# Side-chain swaps in a nanobody against a UPF0102 protein

The target is the UPF0102 protein COV01_00555 from Candidatus Taylorbacteria, or possibly one domain of it.

Target sequence: MKRFSSKSQKLGLLGEDIACRYIKSKGFYVIERNYTKKWGEIDIIAQDKAQKLRFIEVKSACLPVRQVSRENIDDISRETSIRPEENMHPKKMERMARTVETYISENDFLGDWQIDLVTVFIDEVGKRAKVKLWEDIVL

Starting nanobody: QVQLQESGGGLVQPGGSLRLSCAASGSVKNIERQGWYRQPPGKQREWVATIQIDDTIHYADSVKGRFAISRDNAKNTVYLQMNDLKPEDTAVYYCNAIKRVRSSWGQGTQVTVSS

Backbone model:
């Protein structure tokens, strides 16, 4: 599949930067970004304070262009909720799992690890983002 | 393999100071993170401070402003200066080094803060 358009690529890059800042604020150490193999990629590889390895997928979206007011802020927040199973396609999960296994093997890692999802909703009108970490998502 | 040896623990009164040292030997090239953890009596090991290969430093909230981590690369040694010590700082202190994703631990040094 060809690369996304320039706007979609910029959204993904911004979302990844926001996600990195967010997980660093939670005390994670970012080991590597965009670890890529022919069969898949991992957006962020990080380690938490307990030294558990976190393989992180980042999903970004812009909030829809809408009139934002105090009356509809809660509705907009509810509309932008992401469920992990709705944003992790089976083929993407399979490729990610293969790539995780590759990383673990190449580095002889023997500790605990898990796969996480970080969702980033960017409000371009309000110049802010909502970030959520979904820990230990099932593949 | 990286071998780590802590020293400098001991008994100190509240308000006192100690300096811990952690000497690294063996395969010390490309250590990406070094730091200190502690295990208080009857509790799980908890993070205290980290110094990264680029000299970025982070502290646990409970020790900010009282503890200072530093590194002497010529001696392959990391230090933890502990000031204004409190009874709740009593713990076995472990140094840690991470090379890629592989973690190495020292055997620990006891710090006791008591009247």
């Amino acid at each position: 599949m060809k690369r996304f358009s320039s706007k979609s690529q910029k959204l993904g890059l911004l979302g990844e930067d926001i996600a990195c800042r967010y997980i660093k604020s939670k005390g994670f150490y970012v080991i590597e970004r965009n670890y890529t193999k022919k069969w898949g990629e991992i957006d962020i590889i990080a380690q938490d304070k307990a030294q558990k390895l976190r393989f992180i997928e980042v999903k970004s979206a812009c909030l829809p262009v809408r009139q934002v007011s105090r009356e509809n802020i809660d509705d907009i927040s509810r509309e932008t909720s992401i469920r992990p199973e709705e944003n992790m396609h089976p083929k993407k999960m399979e490729r990610m799992a293969r790539t995780v296994e590759t990383y673990i093997s190449e580095n002889d890692f023997l500790g605990d690890w898990q796969i996480d999802l970080v969702t980033v909703f960017i409000d371009e009108v309000g110049k802010r983002a909502k970030v959520k970490l979904w820990e230990d998502i099932v593949l | 393999q990286v071998q780590l040896q802590e020293s400098g623990g001991g008994l100190v009164q509240p308000g006192g100071s100690l300096r811990l040292s952690c000497a690294a030997s063996g395969s010390v090239k490309n250590i990406e993170r070094q730091g200190w953890y502690r295990q208080p009596p009857g509790k799980q090991r908890e993070w205290v401070a980290t110094i990264q290969i680029d000299d970025t430093i982070h502290y646990a909230d409970s020790v900010k402003g009282r503890f200072a981590i530093s590194r002497d690369n010529a001696k392959n040694t990391v230090y933890l200066q502990m000031n204004d010590l409190k009874p709740e700082d009593t713990a076995v202190y472990y140094c840690n080094a991470i090379k890629r994703v592989r973690s190495s631990w020292g055997q620990g040094t006891q710090v006791t803060v008591s009247s």

The site spans strands (including Tyr29, Ile31, Glu32, Gln47, Gln51 and Leu53), helices (Tyr103, Asn107) and loops (Lys49, Asp108, Phe109). Numbering is sequential along each chain, not an antibody scheme. All structures and binding effects here are computed, not measured. Each candidate makes one swap in the current lead, initially the starting nanobody.

## 1. Binder Val101, CDR3

How does valine 101 to proline rate for binding?

Prediction: Very harmful, most likely. Val101 rests against the target's Leu53, Tyr103 and Phe109, a hydrophobic patch suited to its branched side chain. With proline, no reliable binding pose emerges. Its ring restricts the backbone and may distort the loop.

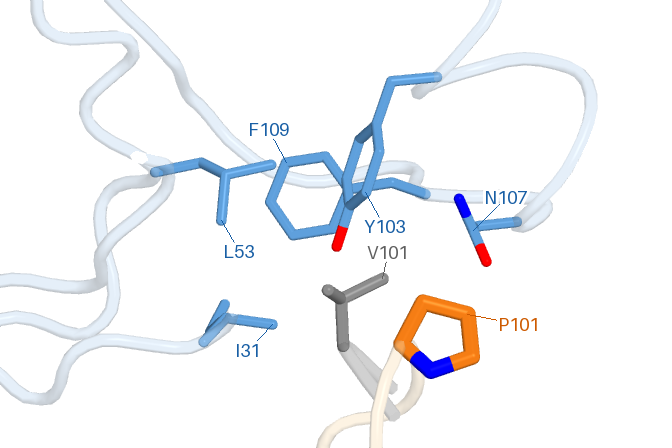
Valine 101 to proline near target Leu53, Tyr103 and Phe109, with the old side chain gray, the new one orange and target residues blue. Throughout, dashed lines are the polar contacts of just the one model drawn; the text follows the consensus of the predictions, so the two can differ.

## 2. Binder Arg100, CDR3

Does arginine 100 to glycine give the target a stronger partner?

Prediction: No, a far weaker one. Arg100 hydrogen-bonds to the target's Asn107, whereas this candidate finds no dependable pose. Glycine has no side chain to make that bond and may also loosen the loop.

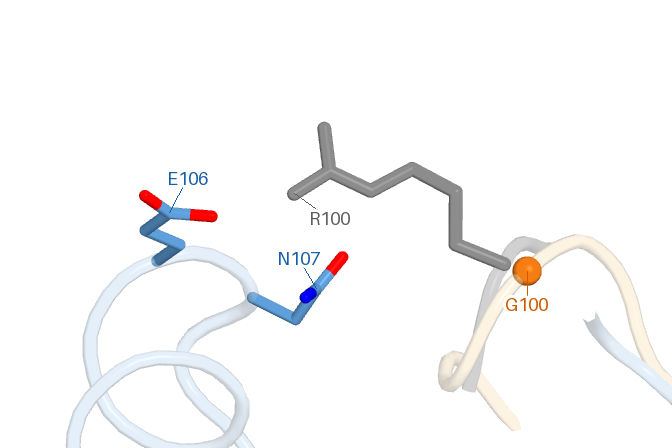
Arginine 100 to glycine beside target Glu106 and Asn107.

## 3. Binder Arg100, CDR3

With arginine 100 to tyrosine, is binding tighter or looser?

Prediction: Much looser. Tyrosine can hydrogen-bond, yet no convincing complex forms. A stiff, neutral ring is probably a poor substitute for the flexible, positive chain that reaches the target's Asn107.

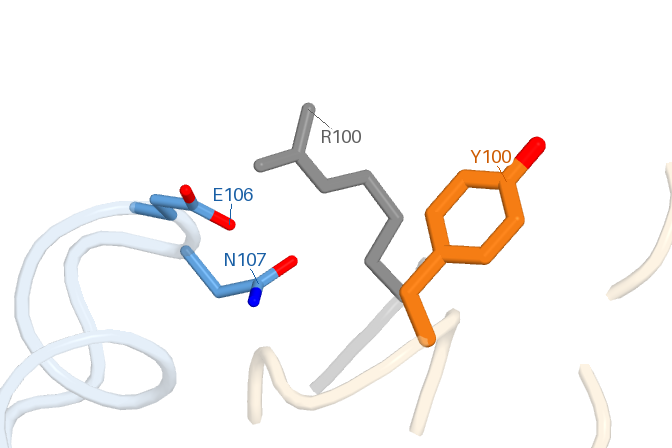
Arginine 100 to tyrosine beside target Glu106 and Asn107.

## 4. Binder Glu32, CDR1

Does glutamate 32 to aspartate cost affinity?

Prediction: No, it gains affinity. The binder's Glu32 only grazes the target's Tyr29, while Asp32 sits against it. The charge is unchanged, so the shorter side chain seems to fit better beside the ring. This candidate becomes the current lead.

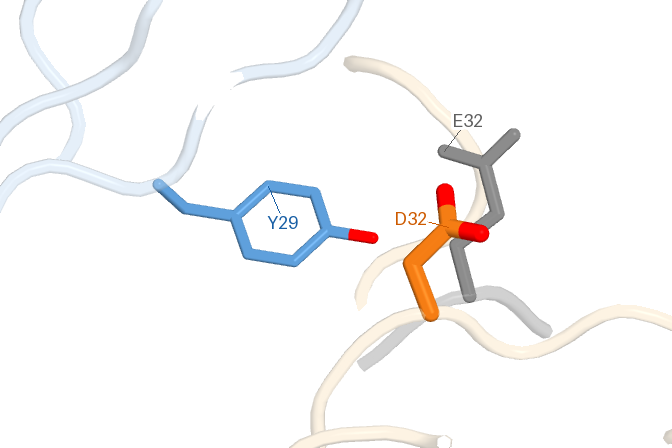
Glutamate 32 to aspartate beside target Tyr29.

## 5. Binder Val101, CDR3

With Asp32 in place, how does valine 101 to proline rate?

Prediction: Very harmful, most likely. In this lead, Val101 contacts the target's Leu53 and Phe109, and proline again leaves no trustworthy pose. The same result in both backgrounds suggests a problem local to CDR3.

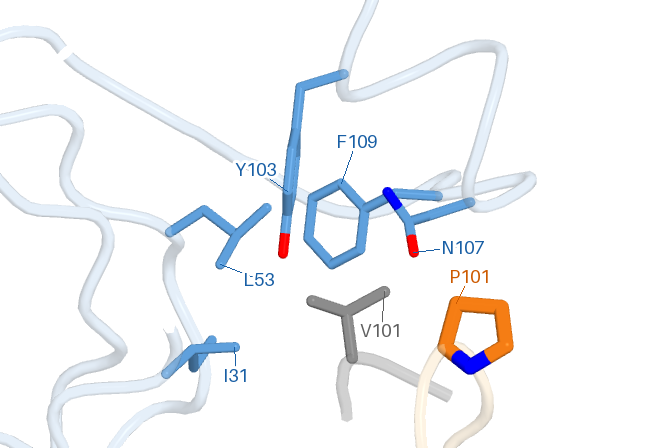
Valine 101 to proline, laid onto the earlier design's pose, near target Leu53 and Phe109.

## 6. Binder Arg33, CDR1

Does arginine 33 to lysine make a stronger partner?

Prediction: No, a much weaker one. Arg33 lies against the target's Tyr29 and hydrogen-bonds to its Gln47. Lysine keeps the charge but yields no reliable pose. Arginine's longer reach and flat, hydrogen-bonding tip may be what let it serve both residues.

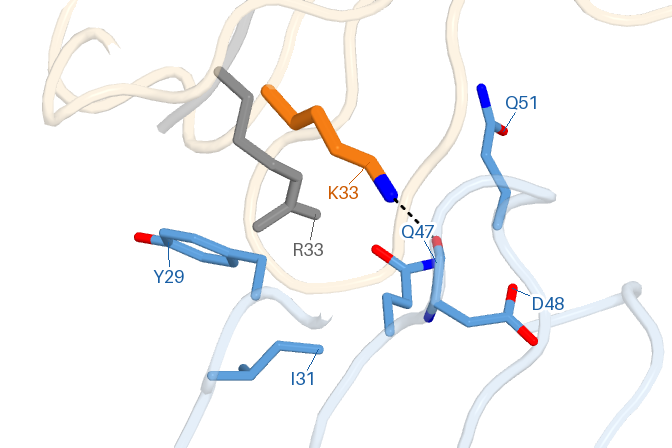
Arginine 33 to lysine near target Tyr29 and Gln47.

## 7. Binder His58, CDR2

Does histidine 58 to glutamate tighten or loosen binding?

Prediction: It binds more tightly than the current lead. His58 has no lasting target contact, whereas Glu58 forms a salt bridge with the target's Lys49. The binder's framework Trp105 also settles against target Gln51. Pairing opposite charges plausibly drives the gain. This candidate becomes the current lead, carrying Asp32 and Glu58.

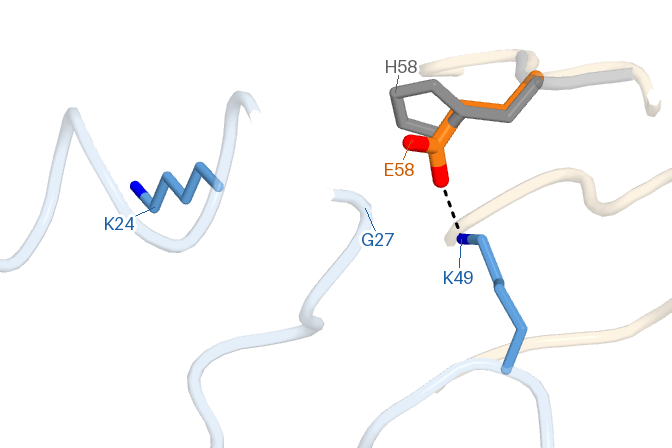
Histidine 58 to glutamate near target Lys24, Gly27 and Lys49.

## 8. Binder Arg33, CDR1

Is affinity lost with arginine 33 to leucine?

Prediction: Yes, affinity is lost. Leucine still lies against the target's Tyr29, but its nonpolar side chain cannot keep the hydrogen bond to Gln47, which probably accounts for the drop. The contacts do not explain why lysine fares worse than leucine.

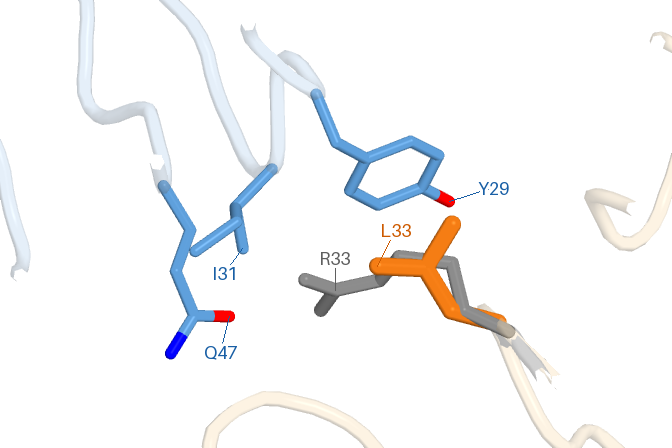
Arginine 33 to leucine near target Tyr29, Ile31 and Gln47.

## 9. Binder Asp32, CDR1

How does aspartate 32 to arginine rate?

Prediction: Very harmful, most likely. Asp32 fits against the target's Tyr29, but with arginine the nanobody has no credible placement. The swap adds length and reverses the charge right beside the binder's own Arg33, and either could be responsible.

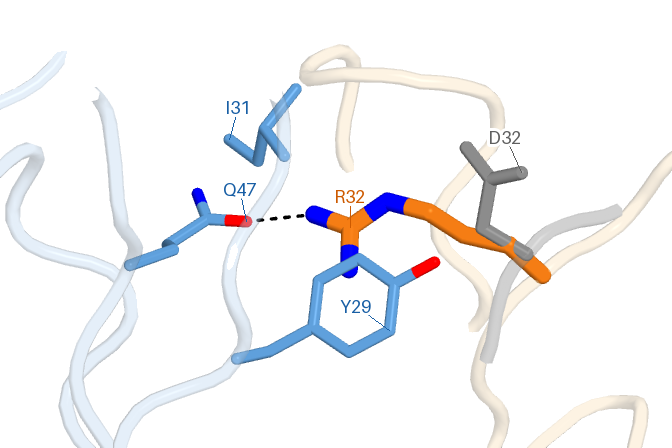
Aspartate 32 to arginine near target Tyr29, Ile31 and Gln47.

## 10. Binder Ser103, CDR3

Does serine 103 to arginine offer the target a stronger partner?

Prediction: No, a far weaker one. Ser103 hydrogen-bonds to the target's Gln51, which the binder's Tyr37, Asn96, Ile98 and Trp105 also contact. Arginine gives no dependable pose, perhaps because this crowded spot has little room for a long side chain.

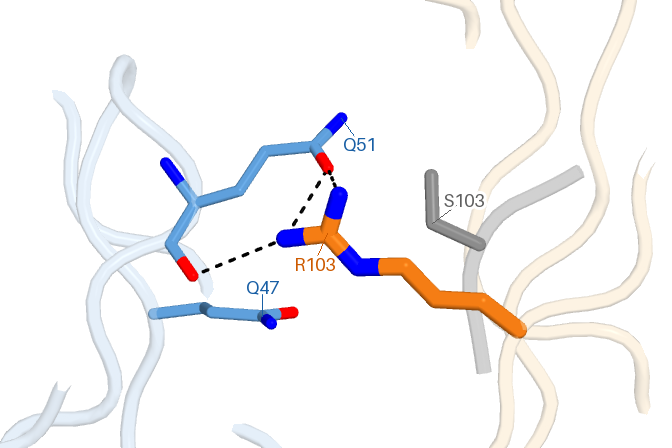
Serine 103 to arginine near target Gln47 and Gln51.

## 11. Binder Asp32, CDR1

Is binding tighter or looser with aspartate 32 to valine?

Prediction: Looser. Valine gives up the contact with the target's Tyr29 and makes no other that lasts. The binder's Thr50 and Glu58 now hydrogen-bond to Tyr29, with Thr50 also resting on it, while binder Arg102 loses a salt bridge to target Asp108. The interface appears to shift, suggesting that small size alone is not enough at position 32.

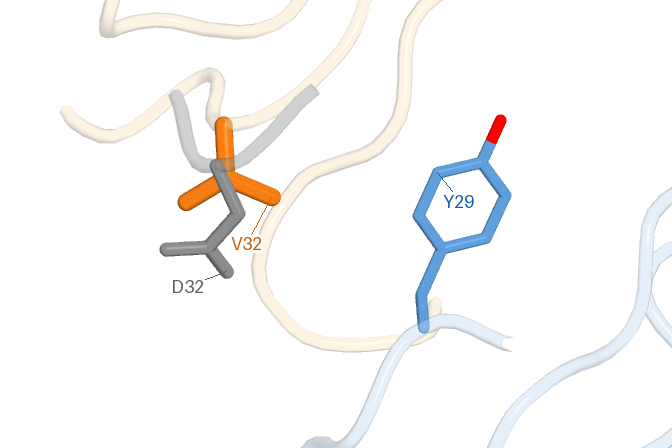
Aspartate 32 to valine beside target Tyr29.

## 12. Binder Arg102, CDR3

Does arginine 102 to glutamate lose affinity?

Prediction: No, affinity is roughly preserved. The salt bridge to the target's Asp108 disappears, and Glu102 has no stable contact in its place. That bridge apparently adds little, as is common for charge pairs exposed to water. The current lead keeps Arg102.

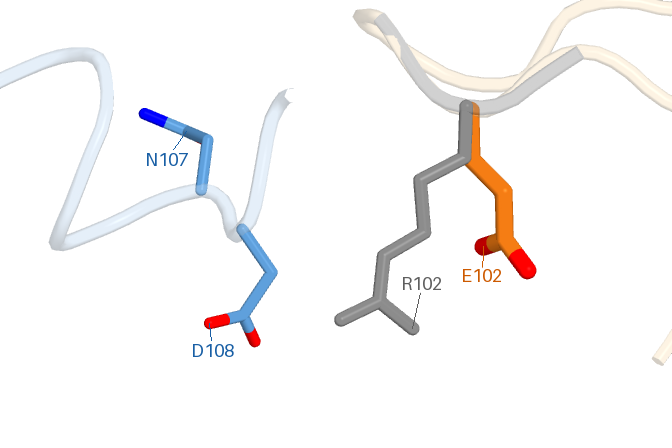
Arginine 102 to glutamate near target Asn107 and Asp108.

## 13. Binder Asp32, CDR1

How does aspartate 32 to tyrosine rate?

Prediction: Very harmful, most likely. An aromatic ring could in principle stack on the target's Tyr29, where Asp32 rests, but no convincing pose appears. Together, the swaps here suggest that the position prefers a side chain both short and acidic.

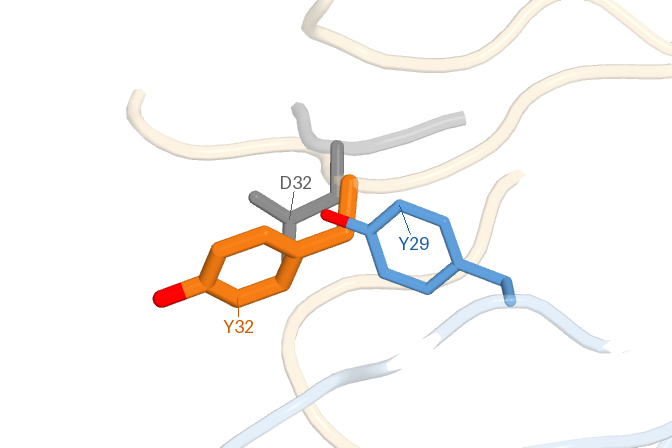
Aspartate 32 to tyrosine beside target Tyr29.

## 14. Binder Arg102, CDR3

Does arginine 102 to aspartate make a stronger partner?

Prediction: No, about an equivalent one. Like glutamate, aspartate drops the bridge to the target's Asp108 and makes no lasting contact, which supports the idea that this pairing is dispensable. The current lead is unchanged.

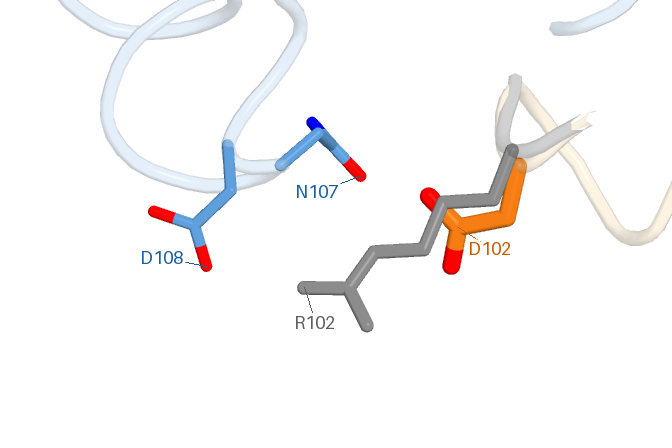
Arginine 102 to aspartate near target Asn107 and Asp108.

## 15. Binder Arg100, CDR3

Does arginine 100 to lysine tighten or loosen binding?

Prediction: Neither; it binds about as well. In this lead, Arg100 forms a salt bridge with the target's Glu32 and hydrogen-bonds to Asn107. Lysine keeps both and adds packing against target Ile31, Tyr103 and Asn107, for no clear gain. Given the glycine and tyrosine results, a long, positive side chain seems to be what matters. Arg100 stays.

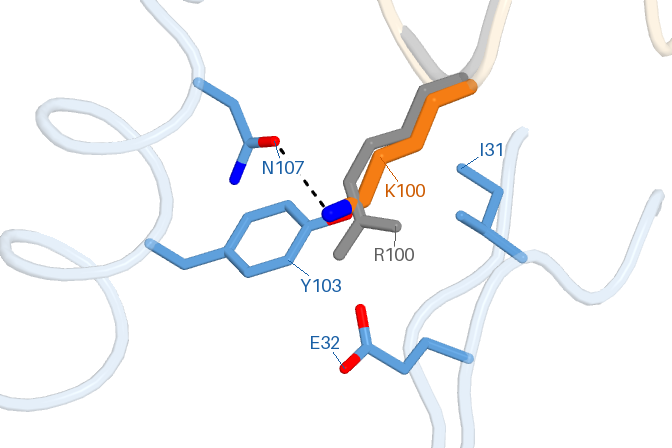
Arginine 100 to lysine among target Ile31, Glu32, Tyr103 and Asn107.

## The resulting design

The best design overall is candidate 7, which combines glutamate 32 to aspartate with histidine 58 to glutamate. It is predicted to bind far better than the starting nanobody, with a confidently modelled interface.

Final sequence: QVQLQESGGGLVQPGGSLRLSCAASGSVKNIDRQGWYRQPPGKQREWVATIQIDDTIEYADSVKGRFAISRDNAKNTVYLQMNDLKPEDTAVYYCNAIKRVRSSWGQGTQVTVSS

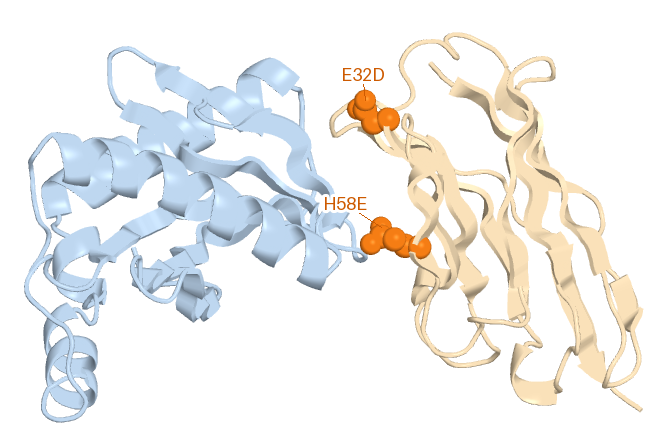
The whole final complex, with the target pale blue, the binder pale orange and the swapped side chains, Asp32 and Glu58, as orange spheres.

## What this target wants from a binder

Around the target's Tyr29 and Gln47, the predictions favor a short, acidic aspartate at binder position 32 and arginine at 33, which both packs and hydrogen-bonds. At the target's Lys49, they favor glutamate at 58 as a charge partner, alongside the binder's Trp47. The target's Gln51 is held by binder Tyr37, Asn96, Ile98, Trp105 and the small, polar Ser103, though only the last is tested here.

In CDR3, the predictions favor arginine or lysine at 100, facing the target's Glu32 and Asn107. They also favor keeping the hydrophobic Val101, which in the final model rests on target Asn107 and Phe109. Binder position 102 tolerates either charge.

The predictions argue against arginine, tyrosine or valine at binder position 32, lysine or leucine at 33, glycine or tyrosine at 100, proline at 101 and arginine at 103.